The target is a YCII-related domain-containing protein from the Terrabacteria group of bacteria, possibly one domain of a longer chain. The binder is a nanobody of 119 residues, numbered sequentially rather than by an antibody scheme.

Target sequence: MAKYAFLFIDDGVDYQGAPTPEQQKVYADIFKWFETNGGRIVDGGAELQPTRTATTIRHPNGKATVMDGPFIEAKESVGGYTIFELPDREAAIALAKTWPGHAVEVRSLVEQRDDQNVPADLARR

Starting nanobody: QVQLQESGGGLVQSGGSLRLSCAASRNINFLRSMGWYRQAPGNQRELVASIASNGNTNYVDSVKGRFTISRDIAENTVYLQMNSLNPEDTAVYYCKGEYVVRRVSKNYWGKGTQVTVSS

Here is the predicted structure of the unmutated complex.
């Protein structure tokens, strides 16, 4: 068993107003997907606001710079996340293939490290 | 399709305790939040306590320190431990589950359980 982040990817379209019937069907499929797979969820996560609301802070040479917008200009963006516990990467990919939304990126979590096992060059950081 | 069923209500004397249970027909960990609401006759239904998917809890001021919300994910159950009850706590208590996608919500409500606190 390992933990996997499912990063739900939006298609870059800024949907305003009430959902269309087609959008409502996708949302119904998403609600059902979460109901069906809820037993594997360890953190339900959250839905994020659109990238137009983002602020990116960078620290070039130790000095903070603040910029409106997401860290990368791309059509697709992360719109939300959920943490699953699944047997292995193959199981995570199989579950991700059933996602009814636009796209999903699956990444394993770094679990708690034992300080005794940390390499000496990393341990001084 | 999640069905919620409350239990544990009843009649209790002032200063007493009750524990409410809300059993779900399937896993509740996908819900953004679960909560307890109450409604006295002639009043609007009000939030009592809520628990988010990450475990964070919230309480209305009138119950802080007396009520504790908790969950058992393996049993698909949310609890409300009610201590130091007073007659103002008399109401029908409802369990609610909520999930939201793109400002569209799906809410799940139980049928309610009566709590009556005698003076």
């Amino acid at each position: 068993m390992a933990k996997y982040a499912f990063l739900f990817i939006d298609d870059g379209v800024d949907y305003q107003g009430a959902p269309t019937p087609e959008q409502q069907k996708v949302y119904a499929d998403i609600f059902k997907w979460f109901e069906t797979n809820g037993g594997r969820i360890v953190d339900g996560g959250a839905e994020l606001q659109p990238t137009r609301t983002a602020t990116t802070i960078r620290h070039p040479n130790g000095k903070a710079t603040v910029m409106d917008g997401p860290f990368i200009e791309a059509k697709e963006s992360v719109g939300g996340y959920t943490i699953f516990e699944l047997p292995d990467r193959e199981a995570a990919i199989a579950l991700a293939k059933t996602w009814p939304g636009h796209a999903v990126e699956v990444r394993s979590l770094v679990e708690q490290r034992d300080d005794q096992n940390v390499p000496a060059d990393l341990a001084r950081r | 399709q999640v069905q919620l069923q409350e239990s544990g209500g009843g009649l209790v004397q002032s200063g007493g305790s009750l524990r409410l249970s809300c059993a779900a027909s399937r896993n509740i960990n996908f819900l953004r939040s679960m909560g307890w609401y109450r409604q006295a006759p002639g009043n609007q239904r009000e939030l009592v306590a809520s628990i988010a998917s990450n475990g964070n809890t919230n309480y209305v001021d009138s119950v802080k320190g007396r009520f504790t919300i908790s969950r058992d994910i393996a049993e698909n159950t949310v609890y409300l431990q009610m201590n130091s009850l007073n007659p103002e706590d008399t109401a029908v208590y409802y369990c609610k589950g909520e999930y939201v996608v793109r400002r569209v919500s799906k809410n799940y409500w139980g049928k309610g359980t009566q709590v009556t606190v005698s003076s």

The target's site combines a helical face, including Y27, A28, I30, F31, F34 and E35, with strand residues such as D10 and E47 and loop residues such as Y15, I41 and G45. All structures and outcomes here come from computation, and none has been measured in an assay.

## Trial 1: N29A + K106F

Against the target, N29A + K106F makes for a better predicted binder than the starting design. The starting nanobody cannot be placed reliably on the target. Now A29 in CDR1 rests against target I41, and F106 in CDR3 lies on target Y27, A28 and F31. Both replacements trade a polar side chain for a nonpolar one, which plausibly suits these hydrophobic surfaces, though their shares cannot be separated. Both enter the running best.

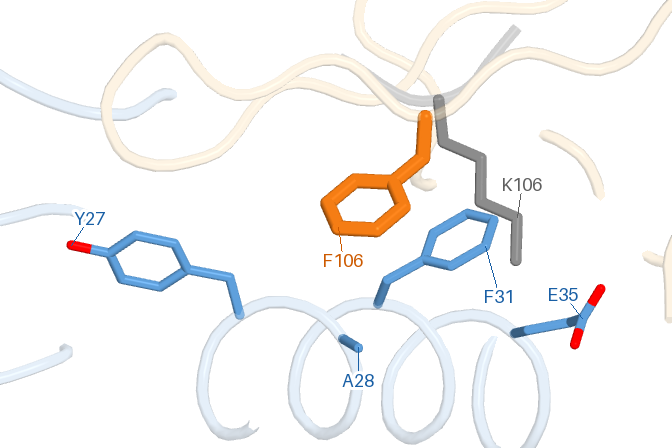
K106F beside target Y27, A28, F31 and E35, with the old side chain gray, the new one orange and target residues blue. Throughout, dashed lines are the polar contacts of just the one model drawn; the text goes by what most predictions agree on, which may be fewer bonds.

## Trial 2: S53A + V101L

These replacements leave predicted affinity about unchanged. Position 53 in CDR2 has no steady partner as either serine or alanine. In CDR3, leucine keeps the contact of V101 with target Y27 and also reaches I30 and E47. There seems to be room for a longer side chain, but the added contact brings no evident benefit, and the running best stays.

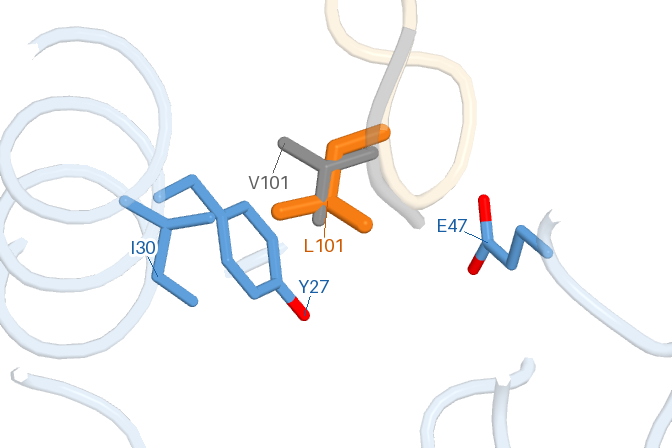
V101L with target Y27, I30 and E47.

## Trial 3: S53D + R102S

For the modelled complex, S53D + R102S is a strongly affinity-reducing change. In the running best, R102 of CDR3 forms a salt bridge with target D10, lies against Y15 and Y27, and makes a backbone hydrogen bond to E47. Serine has neither the charge nor the reach of arginine, and the variant has no dependable placement. The acid added at binder position 53, previously without a steady contact, may also contribute.

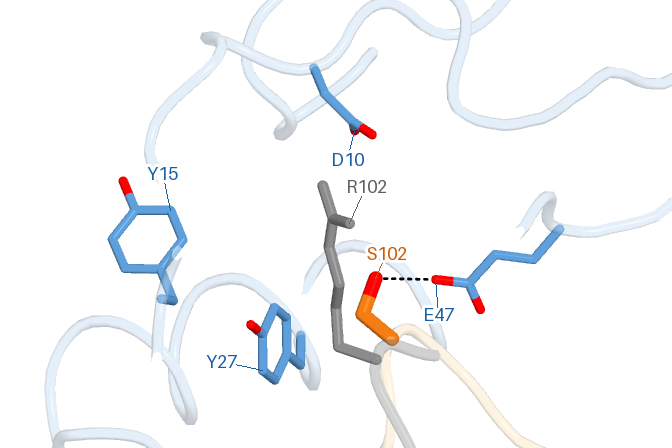
R102S with target D10, Y15, Y27 and E47.

## Trial 4: R102L + F106L

This pair makes for a far worse predicted binder. Leucine at 102 is hydrophobic but cannot pair with target D10, while leucine at 106 removes the ring that covered target Y27, A28 and F31. Either loss could explain why the nanobody no longer docks convincingly.

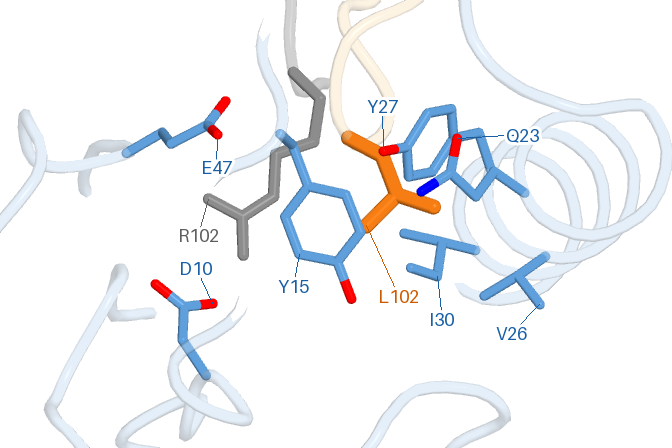
R102L, laid onto the earlier design's pose, among target residues including D10, Y15, Y27 and E47.

## Trial 5: F30H + V100K

Together these replacements lower predicted affinity. F30 in CDR1 sits against target F31, F34 and E35, whereas V100 in CDR3 only grazes target E47. The variant's position is uncertain, so there is no evidence that lysine pairs with that acid. Histidine, smaller and more polar than phenylalanine, is probably a poorer partner for the target's rings.

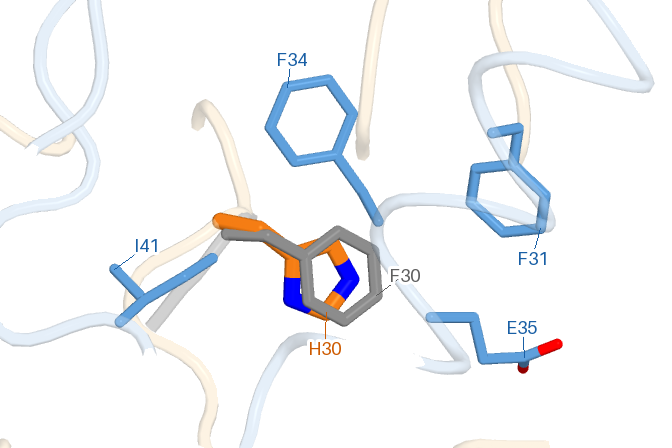
F30H with target F31, F34, E35 and I41.

## Trial 6: Y99D + R102I

In the prediction, Y99D + R102I is a severely affinity-reducing change. Y99 in CDR3 normally meets target F31 and F34, where aspartate would be costly to bury. Isoleucine at 102 also gives up the salt bridge to target D10. No well-defined complex emerges, and both replacements are plausible causes.

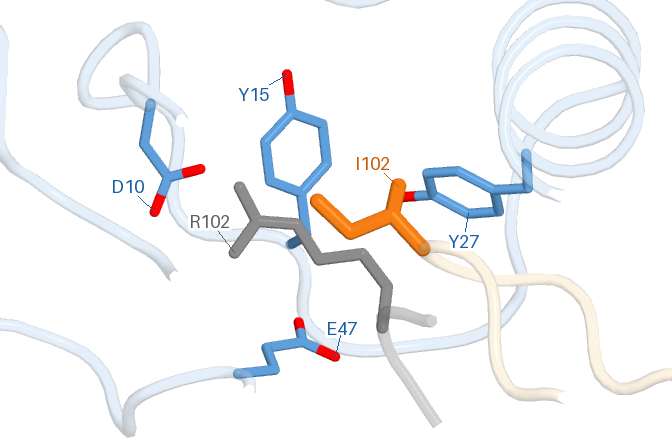
R102I, laid onto the earlier design's pose, with target D10, Y15, Y27 and E47.

## Trial 7: R102E + Y108K

Against the target, this pair makes for a much weaker computed binder. Glutamate reverses the charge facing target D10 and E47, inviting repulsion. Lysine removes the CDR3 tyrosine that lay against target F31 and E35 and hydrogen-bonded to E35. It could in principle pair with that acid, but the variant finds no reliable fit.

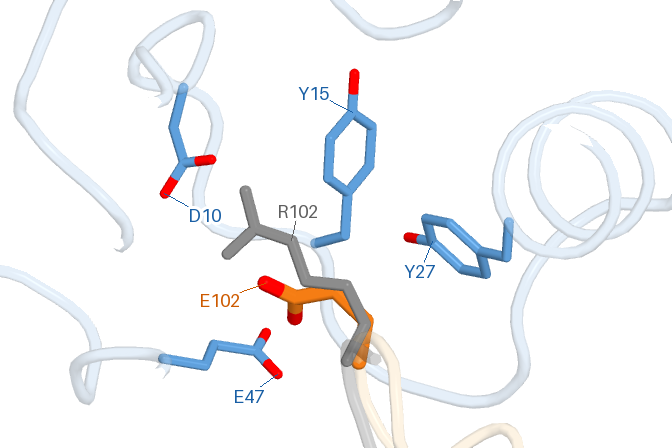
R102E with target D10, Y15, Y27 and E47.

## Trial 8: F30M + V101T

These replacements lower predicted affinity sharply. Methionine is nonpolar but lacks the flat ring that binder F30 presents to target F31 and F34. Threonine resembles V101 in shape but brings a hydroxyl to the contact with target Y27. Modest as both changes look, the binding arrangement becomes uncertain.

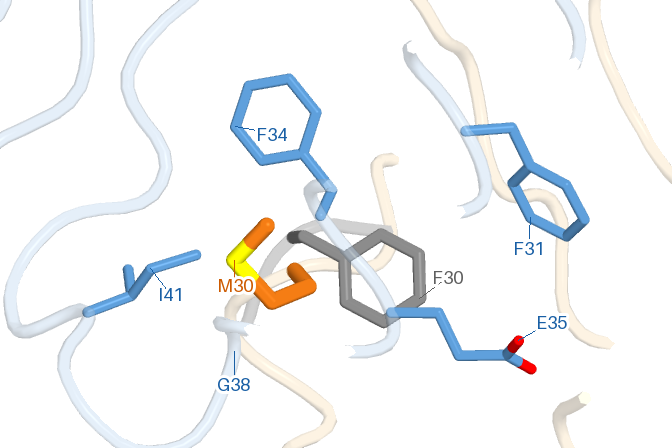
F30M, laid onto the earlier design's pose, with target F31, F34, E35, G38 and I41.

## Trial 9: A29Q + V104F

For the modelled complex, A29Q + V104F reduces affinity by a wide margin. Binder A29 touches target I41, and V104 in CDR3 touches target Y27. Both replacements are larger, and the nanobody loses its defined placement. Crowding is a reasonable inference, although the contacts cannot show where.

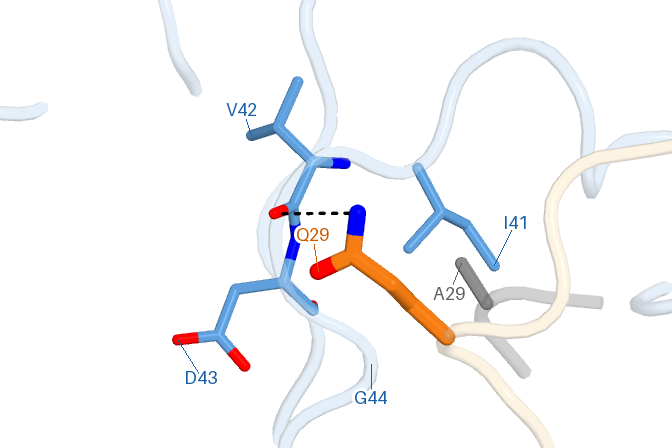
A29Q with target I41, V42, D43 and G44.

## Trial 10: R32T + S53N

This pair makes for a better predicted binder. Position 32 in CDR1 has no steady target contact before or after. At position 53, where serine had none either, asparagine forms a hydrogen bond to the backbone of target G45. Its longer, polar side chain suits an accessible stretch of main chain and may explain the gain, though an indirect effect of T32 remains possible. Both are carried forward.

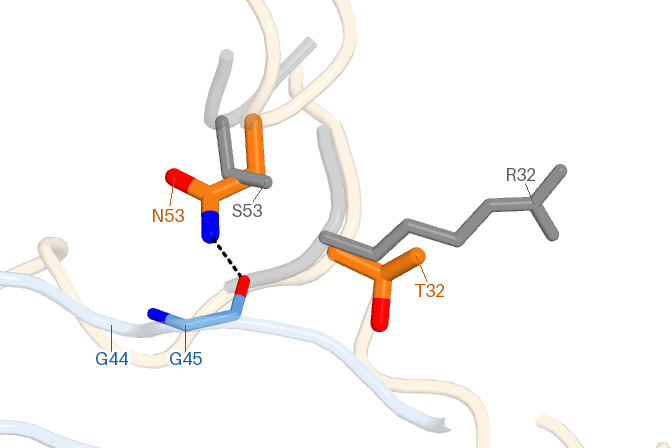
S53N and R32T with target G44 and G45.

## Trial 11: Y99F + R103G

Together these replacements raise predicted affinity. Binder F99 meets the same target residues as the tyrosine now does: I30, F31 and F34. In CDR3, R103 only brushed target Y15, Q16 and G17, and glycine has no steady contact. The contacts alone do not explain the gain. Removing a hydroxyl may suit the nonpolar patch, or glycine may ease the loop's turn. Both join the running best.

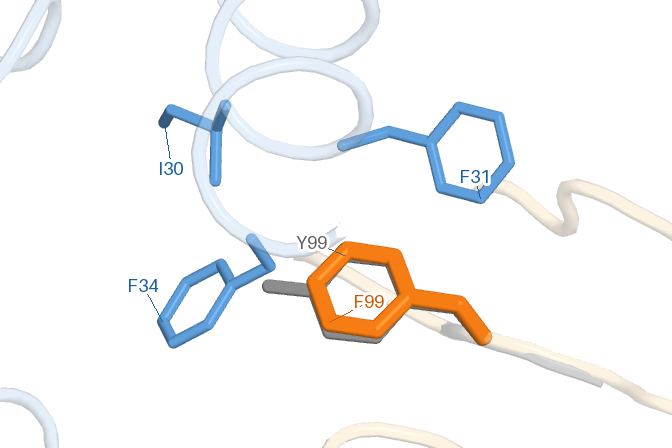
Y99F with target I30, F31 and F34.

## Trial 12: F106H + Y108N

In the prediction, F106H + Y108N is a strongly affinity-reducing change. H106 still meets target Y27, A28 and F31, but with a more polar ring. N108 keeps the hydrogen bond to target E35 while losing the packing against F31 and E35. Elsewhere, binder A29 leaves target I41, and binder N27 trades contact with target G39 for a hydrogen bond to the G38 backbone. Polar bonds apparently do not make up for reduced hydrophobic cover.

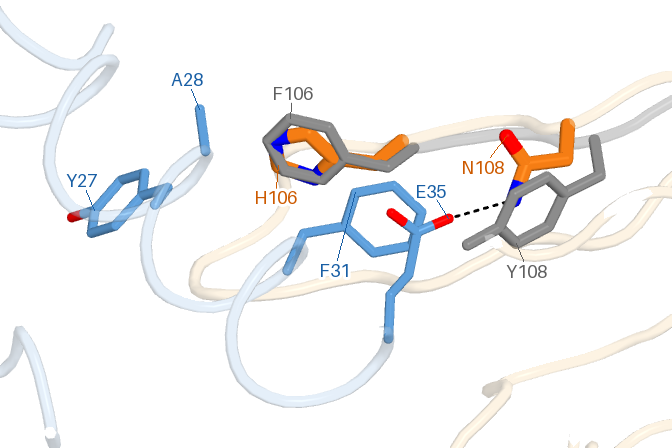
F106H and Y108N with target Y27, A28, F31 and E35.

## Trial 13: F30I + F99W

Against the target, this pair makes for a far poorer modelled binder. The binder's F30 and F99 both engage target F31 and F34. One becomes a branched aliphatic residue and the other a bulkier aromatic, and the complex is no longer placed with confidence. Shape appears to matter here as well as hydrophobicity.

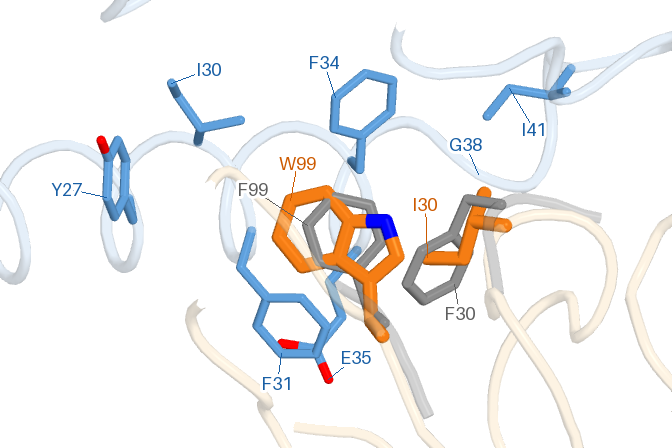
F30I and F99W among target residues including I30, F31, F34 and E35.

## Trial 14: A29V + F106M

These replacements lower predicted affinity greatly. Binder V29 keeps target I41 and adds D43, but M106 retains only target F31, losing Y27 and A28. Binder V101 and V104 gain contact with target F31 as binder F30 loses it. Binder N27 bonds to the target's G38 backbone, while framework Q1 and V2 part from target E35. The interface seems to shift into a less favorable fit.

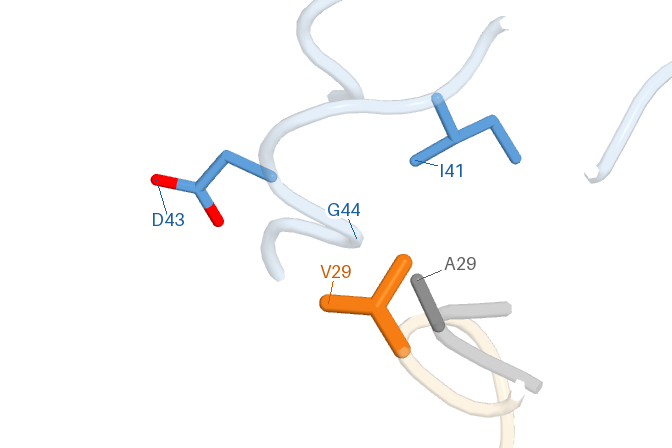
A29V with target I41, D43 and G44.

## Trial 15: F99G + F106P

For the computed complex, F99G + F106P is a heavily affinity-reducing change. It removes the binder rings that cover the target's helical face from Y27 to F34. Glycine and proline may also reshape CDR3, one loosening the backbone and the other constraining it. No trustworthy docking remains.

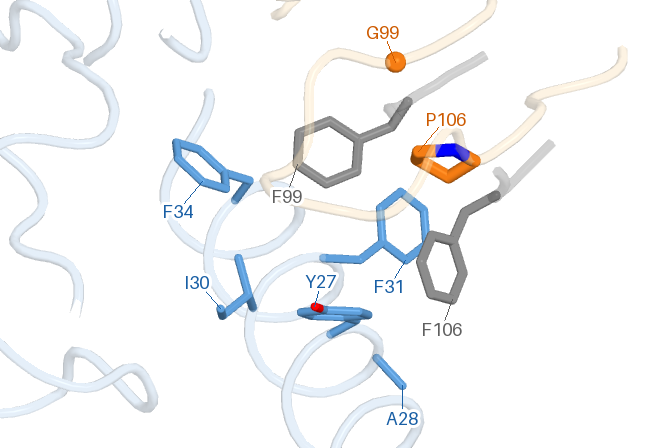
F106P and F99G with target Y27, A28, I30, F31 and F34.

## Trial 16: R26K + Y108W

This pair makes for a much worse predicted binder. K26 in CDR1 settles against target E35, which arginine only skimmed. W108 keeps target F31 but loses both packing and hydrogen bonding with E35. Binder Q1 also leaves that glutamate, while binder N27 gains a bond to the target's G38 backbone. Tyrosine's combination of ring and hydroxyl probably fits this boundary between nonpolar and acidic surface better.

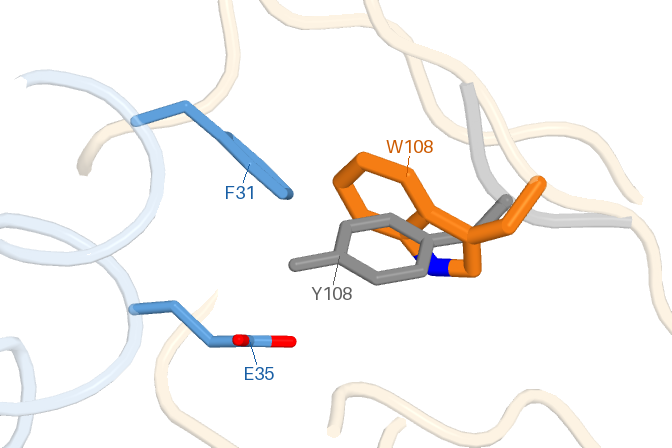
Y108W with target F31 and E35.

## Trial 17: N53G + F106V

Together these replacements cut predicted affinity steeply. Glycine lacks the side chain with which binder N53 reaches the target's G45 backbone, and valine is probably too short to span target Y27, A28 and F31. The variant's placement is unresolved, and the two losses cannot be weighed separately.

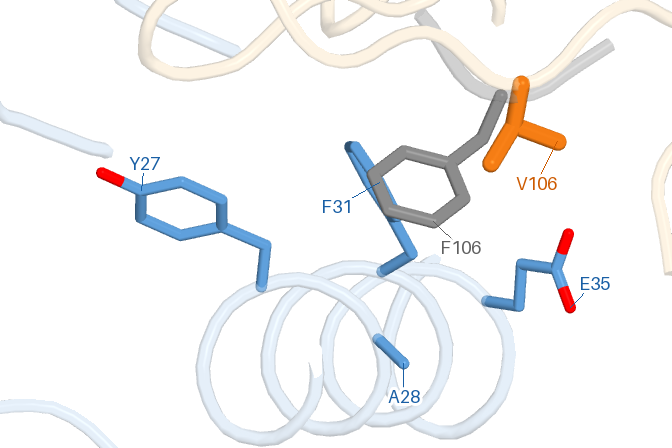
F106V with target Y27, A28, F31 and E35.

## The overall best design

The best design comes from trial 11 and carries N29A + R32T + S53N + Y99F + R103G + K106F. It is predicted to bind far better than the start, with a confidently modelled interface.

Final nanobody: QVQLQESGGGLVQSGGSLRLSCAASRNIAFLTSMGWYRQAPGNQRELVASIANNGNTNYVDSVKGRFTISRDIAENTVYLQMNSLNPEDTAVYYCKGEFVVRGVSFNYWGKGTQVTVSS

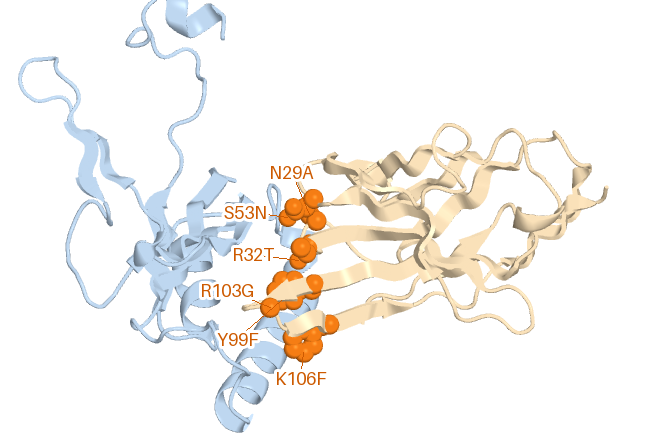
The whole final complex, with the target pale blue, the binder pale orange and side chains that differ from the start as orange spheres.

## What the target wants

The predictions favor aromatic cover for the target's helical face: phenylalanines at binder positions 30, 99 and 106 around target F31, and tyrosine at 108, which also hydrogen-bonds to target E35. They favor arginine at binder position 102, which in the final design forms salt bridges with target D10 and E47 and lies against Y15 and Y27.

Around this core, compact nonpolar residues fit well: binder A29 against target I41, and binder V101 and V104 against target Y27, with leucine apparently tolerated at 101. Binder N53 supplies a hydrogen bond to the target's G45 backbone. Binder T32 and G103 belong to favored pairs despite making no steady contact.

The predictions disfavor removing the charge at binder position 102, exchanging the core rings for aliphatic, more polar or bulkier side chains, and enlarging position 29 or 104. Additional contacts alone are no sign of improvement. Because every trial changes two residues, these preferences are inferences, best supported at binder positions 102 and 106, where several different replacements of arginine and phenylalanine all accompany large predicted losses.